Designing a minibinder against a helical face of GrpE

The surface covered by the binder was a helical stretch of GrpE from Acidobacteriota, where leucine, isoleucine and valine side chains lay among charged and polar ones. The binder, 70 residues long, met it with its first and third helices.

Target sequence: MTHPFERSVEDTELSASGDDAPPSTSERDTTEADETPTVDALVRERDEYKDRLLRATADFDNYRRRVTRERGELVEHVAADVLGEILPIVDDLERALSAADETERVERYREGVEITYRHLLDVLKKRGVTPIEALGADFDPHLHHAVAHEPSAAHRDGEVMAELRKGYKLADRLLRASLVKVASRE

Starting binder sequence: SDDDDDSDDEALERLFAMLAAALIEIIRVLFGDDDETSEELDDIIENSEDPIELFFNASRLLARADDRNS

Structure prediction before any mutation:
Amino acid sequence: MTHPFERSVEDTELSASGDDAPPSTSERDTTEADETPTVDALVRERDEYKDRLLRATADFDNYRRRVTRERGELVEHVAADVLGEILPIVDDLERALSAADETERVERYREGVEITYRHLLDVLKKRGVTPIEALGADFDPHLHHAVAHEPSAAHRDGEVMAELRKGYKLADRLLRASLVKVASRE
Amino acid sequence: SDDDDDSDDEALERLFAMLAAALIEIIRVLFGDDDETSEELDDIIENSEDPIELFFNASRLLARADDRNS
Repeated sequence: MTHPFERSVEDTELSASGDDAPPSTSERDTTEADETPTVDALVRERDEYKDRLLRATADFDNYRRRVTRERGELVEHVAADVLGEILPIVDDLERALSAADETERVERYREGVEITYRHLLDVLKKRGVTPIEALGADFDPHLHHAVAHEPSAAHRDGEVMAELRKGYKLADRLLRASLVKVASRE
Repeated sequence: SDDDDDSDDEALERLFAMLAAALIEIIRVLFGDDDETSEELDDIIENSEDPIELFFNASRLLARADDRNS
């Protein structure tokens, strides 16, 4: 039961109203019934085309969402690999800032290197990379890699007593474990 | 000694050359799609007089590219 007042066909008169040329005008301005679809057949055909359009639109949206998600996953994998490769550079800057060499030239550049180091850490933070807080924490094999266990009266059993290399995470993903020394009970 | 100072200068320049190359790689990977950044990167590689200058030019470019794309 369609509304005959749907004036999509009046705009359609753009196209369909050209039926006035034939001498036999039917009650509905339609062509003769011999080969002319009935109103019910035209409504059914329109509804079928609408249904096909809706399905095609949904299929395209599903495809677009899948492609967008797959691209996002690929970008995440590439970003994690790249950000993980940046970490040794951060380590080298940290070592340069902590070097025992106190020559005039090393000291002359120290402030500039520190600024660069902080900028790099900020770039990493904006991309979701944060350092793991290892020193003073309880050893956690999901975050830390123990390279030594040593007795210490000053630390709890299983406490990270030294951080030899900083670990980092990308959101919830471990990029690199901290390398640590862990206190042990004798 | 003065000889140790000259050797320290060579070691220092080698360190900065390694750091500069790494910063350049970071900039290409993170900001390589930005034509302005890529052109500036090519300019500093061509026009820096030594590895220390290259490092600090790359450091400043990293900061500019980050600000432009954040």

The site ran from Val82 to Arg127 of the target; throughout, residues numbered 70 or below are the binder's and higher ones the target's. Each step edited the best design so far and was compared with it. Every structure, and every gain, loss or tie, was a computational estimate and not a measurement.

Step 1. The edits were Leu15Val + Phe56Tyr. Leu15, in the binder's first helix, grazed the target's Ala96, while Phe56, in the third, rested on Tyr109 and Gly112. Computed binding went down sharply. Tyr56 kept those partners and added a hydrogen bond to the backbone of Tyr109, but Val15 had no steady contact and Phe55 lost Leu93. The new bond apparently could not offset the poorer packing, though neither edit was tested alone.

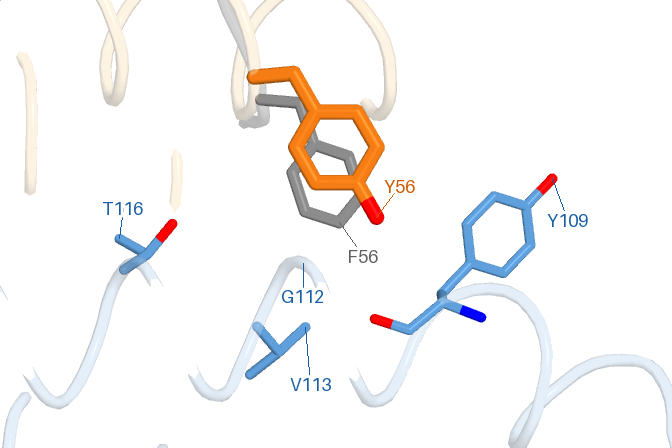
Phe56Tyr beside the target's Tyr109, Gly112, Val113 and Thr116, with the old side chain gray, the new one orange and target residues blue. Only one of the repeated predictions is pictured each time, with dashes for its possible hydrogen bonds; the text follows the consensus of the predictions, so the two can differ.

Step 2. Ile26Val shortened a first-helix side chain that lay against the target's Ile86 and Ile89. The variant came out ahead in the prediction and became the best design so far. Val26 held both isoleucines, and Leu15 now packed against Ala96. Valine keeps isoleucine's branched, nonpolar character with one carbon fewer, which may have let the helix settle more comfortably.

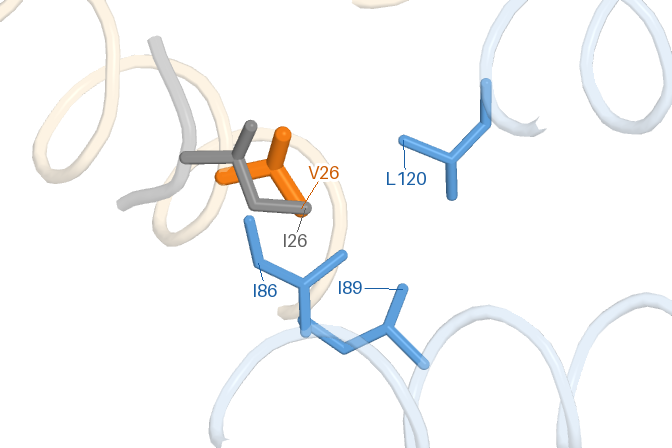
Ile26Val with the target's Ile86, Ile89 and Leu120.

Step 3. Ser59Ala + Leu62Asp changed the third helix, where Ser59 packed against and hydrogen-bonded to the target's Thr116, and Leu62 only brushed His119. This design ranked far lower. No binding arrangement could be predicted with confidence. Alanine lacks serine's hydroxyl, and aspartate brings a charge near a largely nonpolar surface, so either could have been responsible.

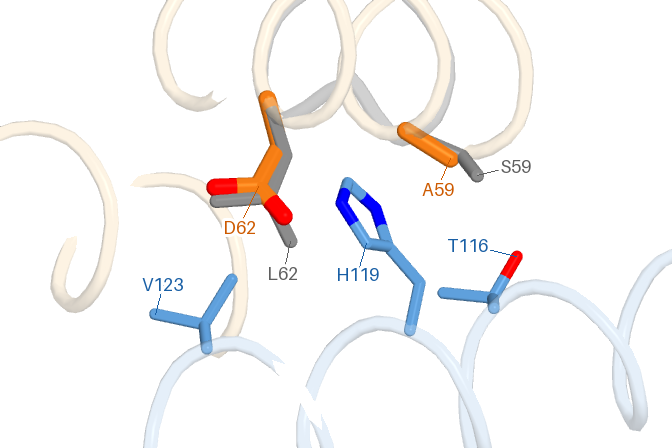
Ser59Ala + Leu62Asp overlaid on the earlier design's pose, with the target's Thr116, His119 and Val123.

Step 4. In Leu30Lys + Leu62Phe, the first edit replaced a leucine lying against the target's Ile86 and Arg127, and the second replaced the light contact with His119. The result was expected to be a much weaker binder. Its position on the target was uncertain. Lysine might have been repelled by Arg127, or phenylalanine might have been too bulky.

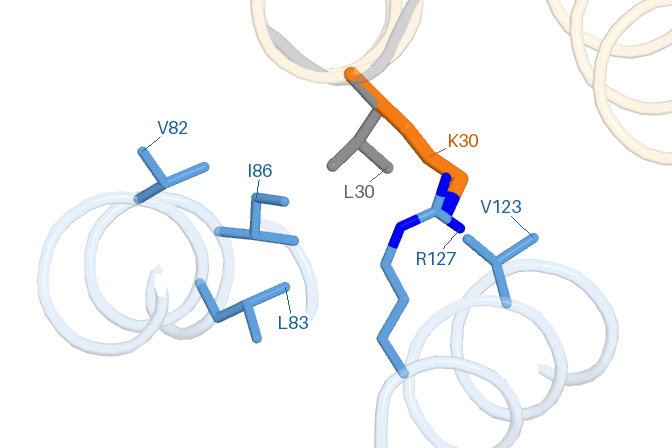
Leu30Lys overlaid on the earlier design's pose, near the target's Val82, Ile86 and Arg127.

Step 5. Leu19Met + Leu62Phe paired the same phenylalanine, in place of the leucine near His119, with a change at first-helix Leu19, which touched the target's Asp92 and Leu93. The pair fell far behind in the prediction. Met19 added Ile89, and Phe62 packed against His119, Leu120 and Val123. However, the binder shifted: Leu15 lost Ala96, Met18 lost Asp92 and Leu23 lost Thr116. Local gains seemed to have come at the expense of the overall fit.

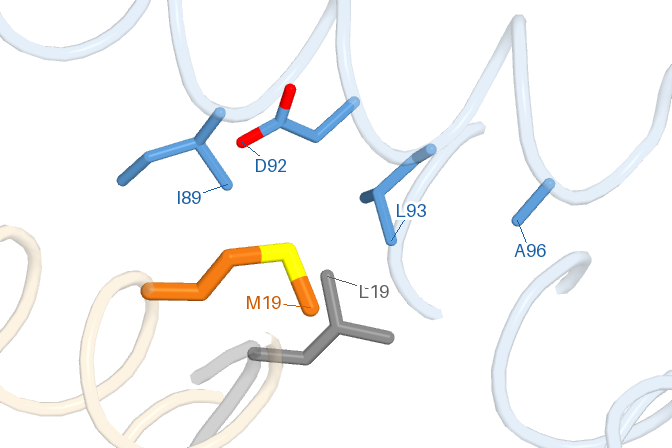
Leu19Met with the target's Ile89, Asp92, Leu93 and Ala96.

Step 6. Asp8Leu + Ile52Gln altered an aspartate in the first helix, salt-bridged to the target's Arg105, and an isoleucine in the third, resting on Tyr109. There was a large drop in computed binding. Leu8 touched Val106 instead, Gln52 stayed on Tyr109, and Met18 lost Asp92. Giving up the charge pair and placing a polar amide against an aromatic ring were both plausible costs.

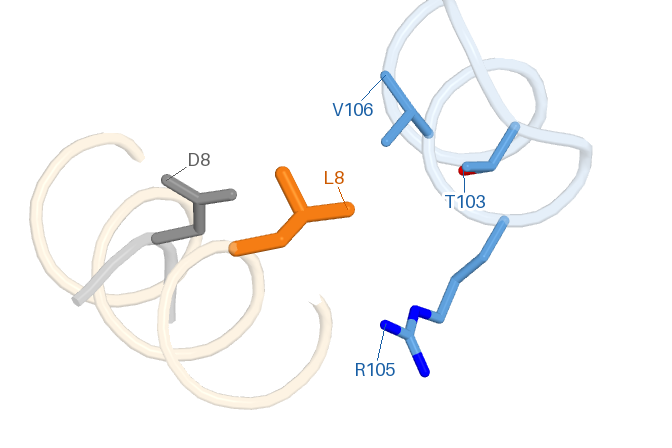
Asp8Leu with the target's Thr103, Arg105 and Val106.

Step 7. Two first-helix leucines changed in Leu23Phe + Leu30Asn. Leu23 had leaned on the target's Thr116, and Leu30 on Ile86 and Arg127. The variant ranked much lower, and no reliable complex emerged. A rigid ring may have crowded Thr116, while the short, polar asparagine would have covered Ile86 poorly.

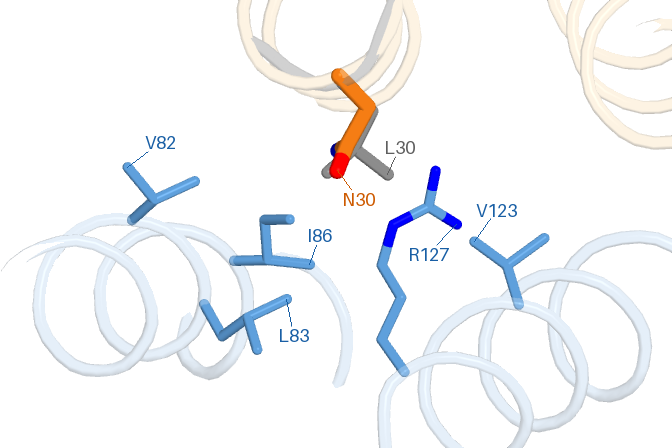
Leu30Asn overlaid on the earlier design's pose, near the target's Val82, Ile86 and Arg127.

Step 8. Phe55Leu replaced a third-helix ring that spanned the target's Leu93, Val113 and Thr116. Computed binding went down steeply, and the binder could no longer be placed confidently. Because this edit stood alone, the loss could be assigned to position 55. Leucine is also hydrophobic, so the size and flat shape of the ring were probably what mattered.

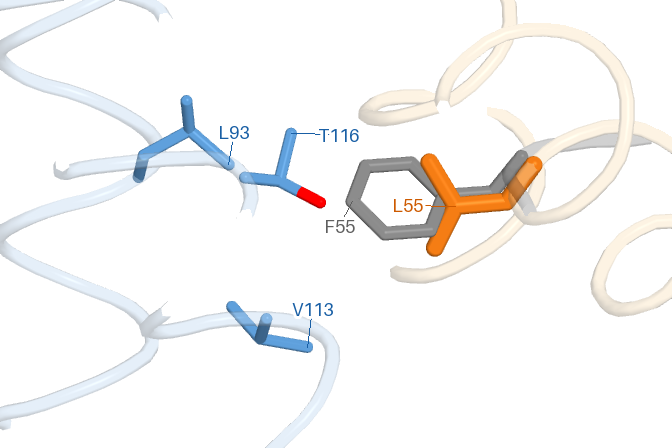
Phe55Leu overlaid on the earlier design's pose, with the target's Leu93, Val113 and Thr116.

Step 9. Asp9Glu lengthened an acidic side chain early in the first helix. Asp9 had paired with the target's Arg105 at the start but had no stable partner in the best design so far. The prediction was about level, and the edit was not kept. Glu9 found no partner either, while Leu12 lost Tyr109 and Leu15 lost Ala96. Those contacts, like the length of this side chain, seemed to matter little here.

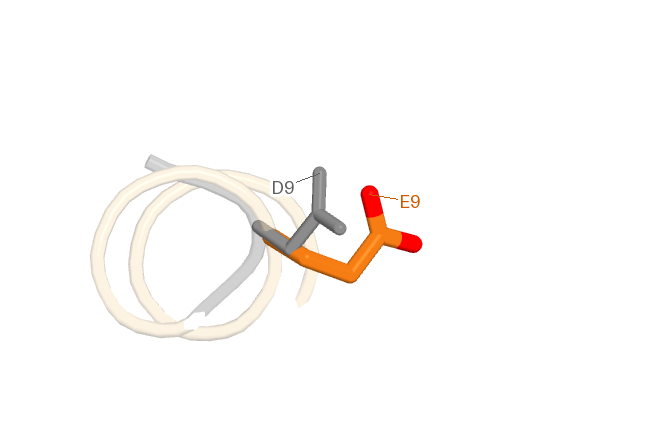
Asp9Glu, with no target residue close enough to be drawn.

Step 10. Asp8Leu + Ser59Met changed the binder's salt-bridge partner for Arg105 and its hydrogen-bond partner for Thr116. The design came out far behind in the prediction, with no dependable binding mode. Leu8 had still allowed a defined complex in step 6, which cast suspicion on methionine, a much longer residue without serine's hydroxyl. The two effects could not be separated, however.

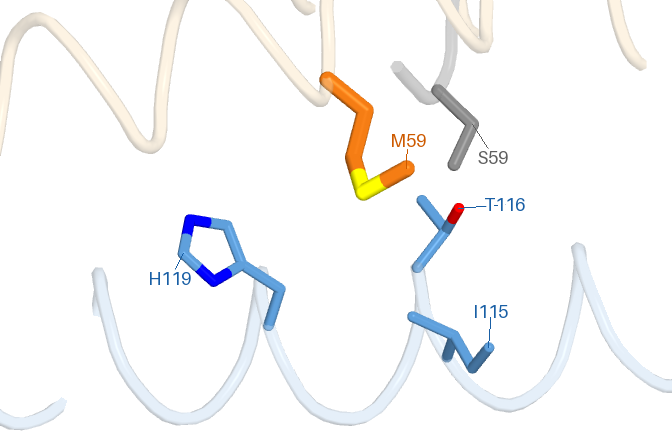
Ser59Met with the target's Ile115, Thr116 and His119.

Step 11. Leu12Met + Ser59Lys altered first-helix Leu12, which lay against the target's Arg105 and Tyr109, along with the serine bonded to Thr116. A far weaker binder was expected from this pair. Its placement was unresolved. A long, charged lysine might not have fitted where serine did, although the methionine could also have contributed.

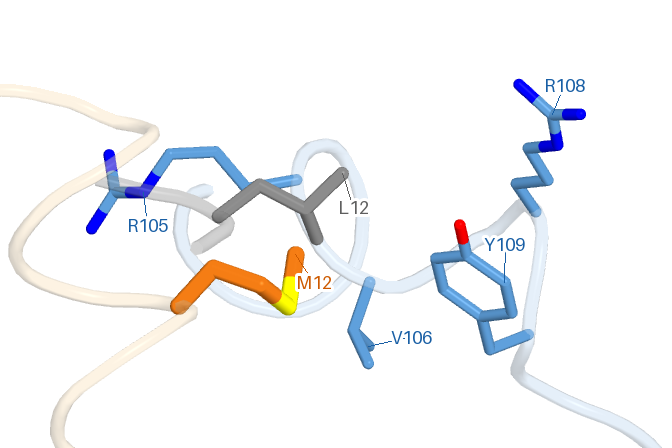
Leu12Met with the target's Arg105, Val106, Arg108 and Tyr109.

Step 12. The edits Asp8Glu + Phe56Met involved the aspartate paired with the target's Arg105 and the ring lying on Tyr109 and Gly112. The variant ranked lower. Glu8 made no lasting contact despite keeping the charge, Met56 retained both partners, and Met18 lost Asp92. The salt bridge may have depended on side-chain length, and a flexible methionine may have covered the flat patch at Gly112 less well than a ring.

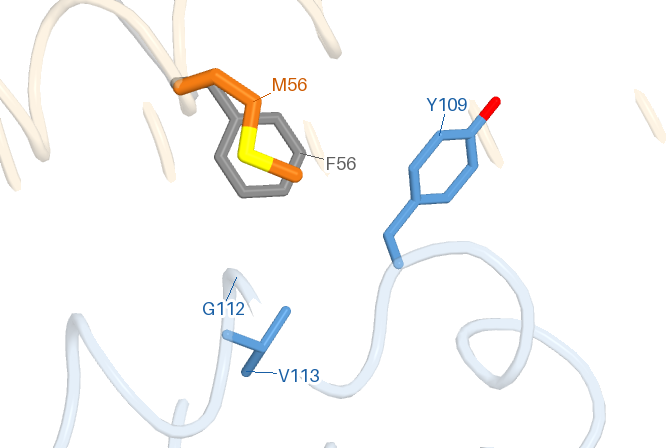
Phe56Met with the target's Tyr109, Gly112 and Val113.

Step 13. Phe16Met + Asp66Glu changed both contact helices. Phe16 touched the target's Tyr109 and Val113. Asp66 hydrogen-bonded to His119, packed against Val123 and formed a salt bridge with Lys126, but sat near the like-charged Asp122. Computed binding went down. Met16 kept only Val113; Glu66 kept Val123 and paired with Arg127 in place of its earlier polar partners; Leu62 packed against His119. Losing the aromatic contact with Tyr109 was one possible cause, and the rearrangement at 66 another.

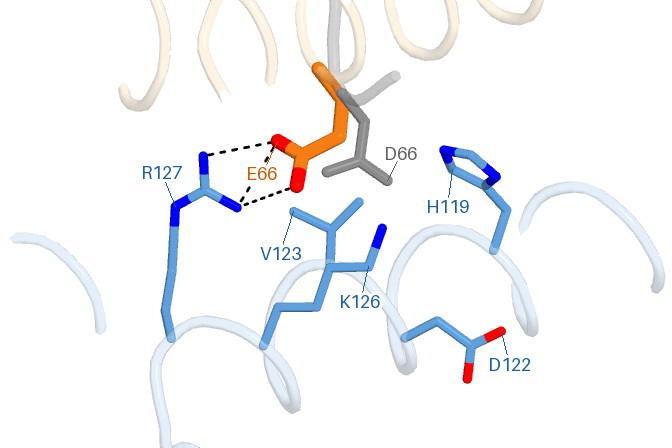
Asp66Glu with the target's His119, Asp122, Val123, Lys126 and Arg127.

Step 14. Leu12Pro put proline early in the first helix, in place of the leucine against the target's Arg105 and Tyr109. The design ranked about the same and was not carried forward. Pro12 only skimmed Arg105. Leu15 moved from Ala96 to Val106, Val29 gained Ile86, and Met18 lost Asp92. Proline usually disturbs helices, but it may have been tolerated so near the helix's beginning, and Leu12 appeared dispensable.

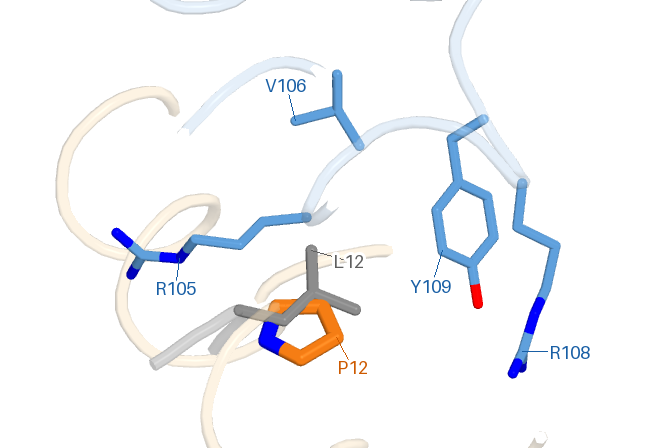
Leu12Pro with the target's Arg105, Val106, Arg108 and Tyr109.

Step 15. Ala22Val enlarged a small first-helix residue that sat against the target's Ile89. This single edit left the design far behind in the prediction. Val22 still touched Ile89, Leu62 gained Val123, and the backbone of Leu30 hydrogen-bonded to Arg127, but Leu15 lost Ala96 and Met18 lost Asp92. The contacts alone did not explain so large a drop; the branched side chain may have been too big for the gap.

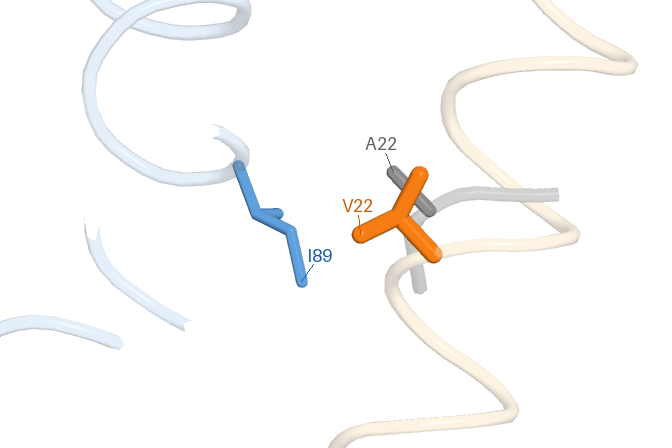
Ala22Val beside the target's Ile89.

Step 16. Leu23Val + Asp66Lys shortened the leucine on the target's Thr116 and reversed the charge of the aspartate among His119, Asp122, Val123 and Lys126. Computed binding fell a long way, and no trustworthy complex was obtained. Valine may have failed to reach Thr116, and lysine, though complementary to Asp122, would have been close to the positive Lys126 and Arg127.

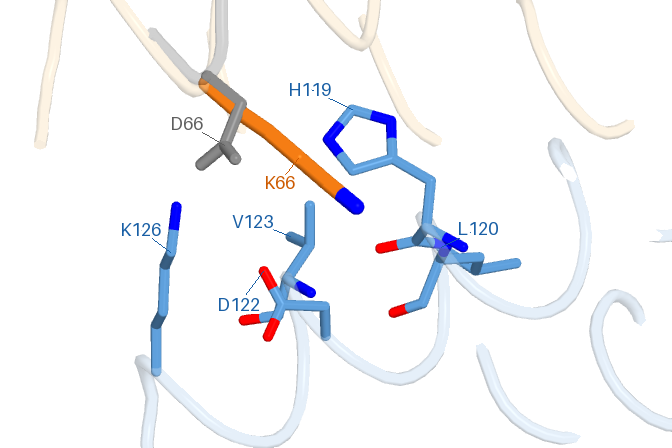
Asp66Lys overlaid on the earlier design's pose, near the target's His119, Asp122, Val123 and Lys126.

Step 17. Ala22Gly + Asp66Asn removed the methyl group against the target's Ile89 and neutralized the aspartate between Asp122 and Lys126. The variant was expected to be a stronger binder, and both edits were kept. Gly22 scarcely met Ile89. Asn66 packed against Val123 and Lys126, without the salt bridge, the bond to His119 or the like charge beside Asp122. Leu62 gained Leu120 and Val123, and Ala63 gained His119. Less bulk at 22 or less repulsion at 66 may have let the helices sit closer, but neither edit could be credited alone.

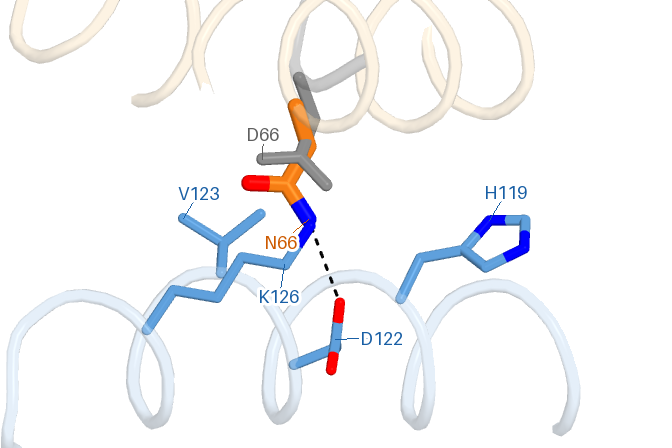
Asp66Asn with the target's His119, Asp122, Val123 and Lys126.

The best design overall carried Ala22Gly + Ile26Val + Asp66Asn. It ranked far higher than the starting binder, and its interface was predicted with confidence.

Final binder sequence: SDDDDDSDDEALERLFAMLAAGLIEVIRVLFGDDDETSEELDDIIENSEDPIELFFNASRLLARANDRNS

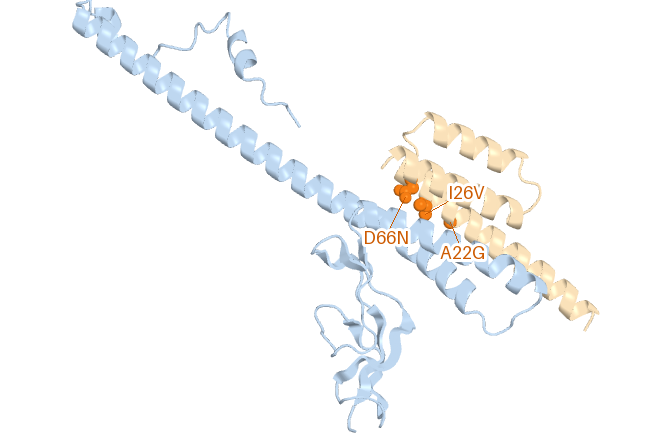
The final complex, with the target pale blue, the binder pale orange and the side chains that differ from the start as orange spheres.

The predictions favored a hydrophobic core with closely matched side-chain sizes. The clearest evidence came from single edits: phenylalanine at binder position 55 over the target's Leu93, Val113 and Thr116, valine at 26 against Ile86 and Ile89, and a very small residue at 22 beside Ile89. Leucine at 55 and valine at 22 were changes to avoid.

Paired edits gave less certain support for keeping Phe16, Ile52 and Phe56 around the target's Tyr109, leucines at 19, 23, 30 and 62, and a small hydrogen-bonding serine at 59 against Thr116. Every variant that replaced Ser59 or Leu30 lost its defined position on the target.

At the edges, the best design had a neutral amide at binder position 66, facing the target's mixed charges, and kept the aspartates near Arg105, while positions 9 and 12 tolerated some change. Overall, the predictions favored preserving the aromatic contacts, avoiding extra bulk or charge in the core, and judging each new contact by what it did to the rest of the interface.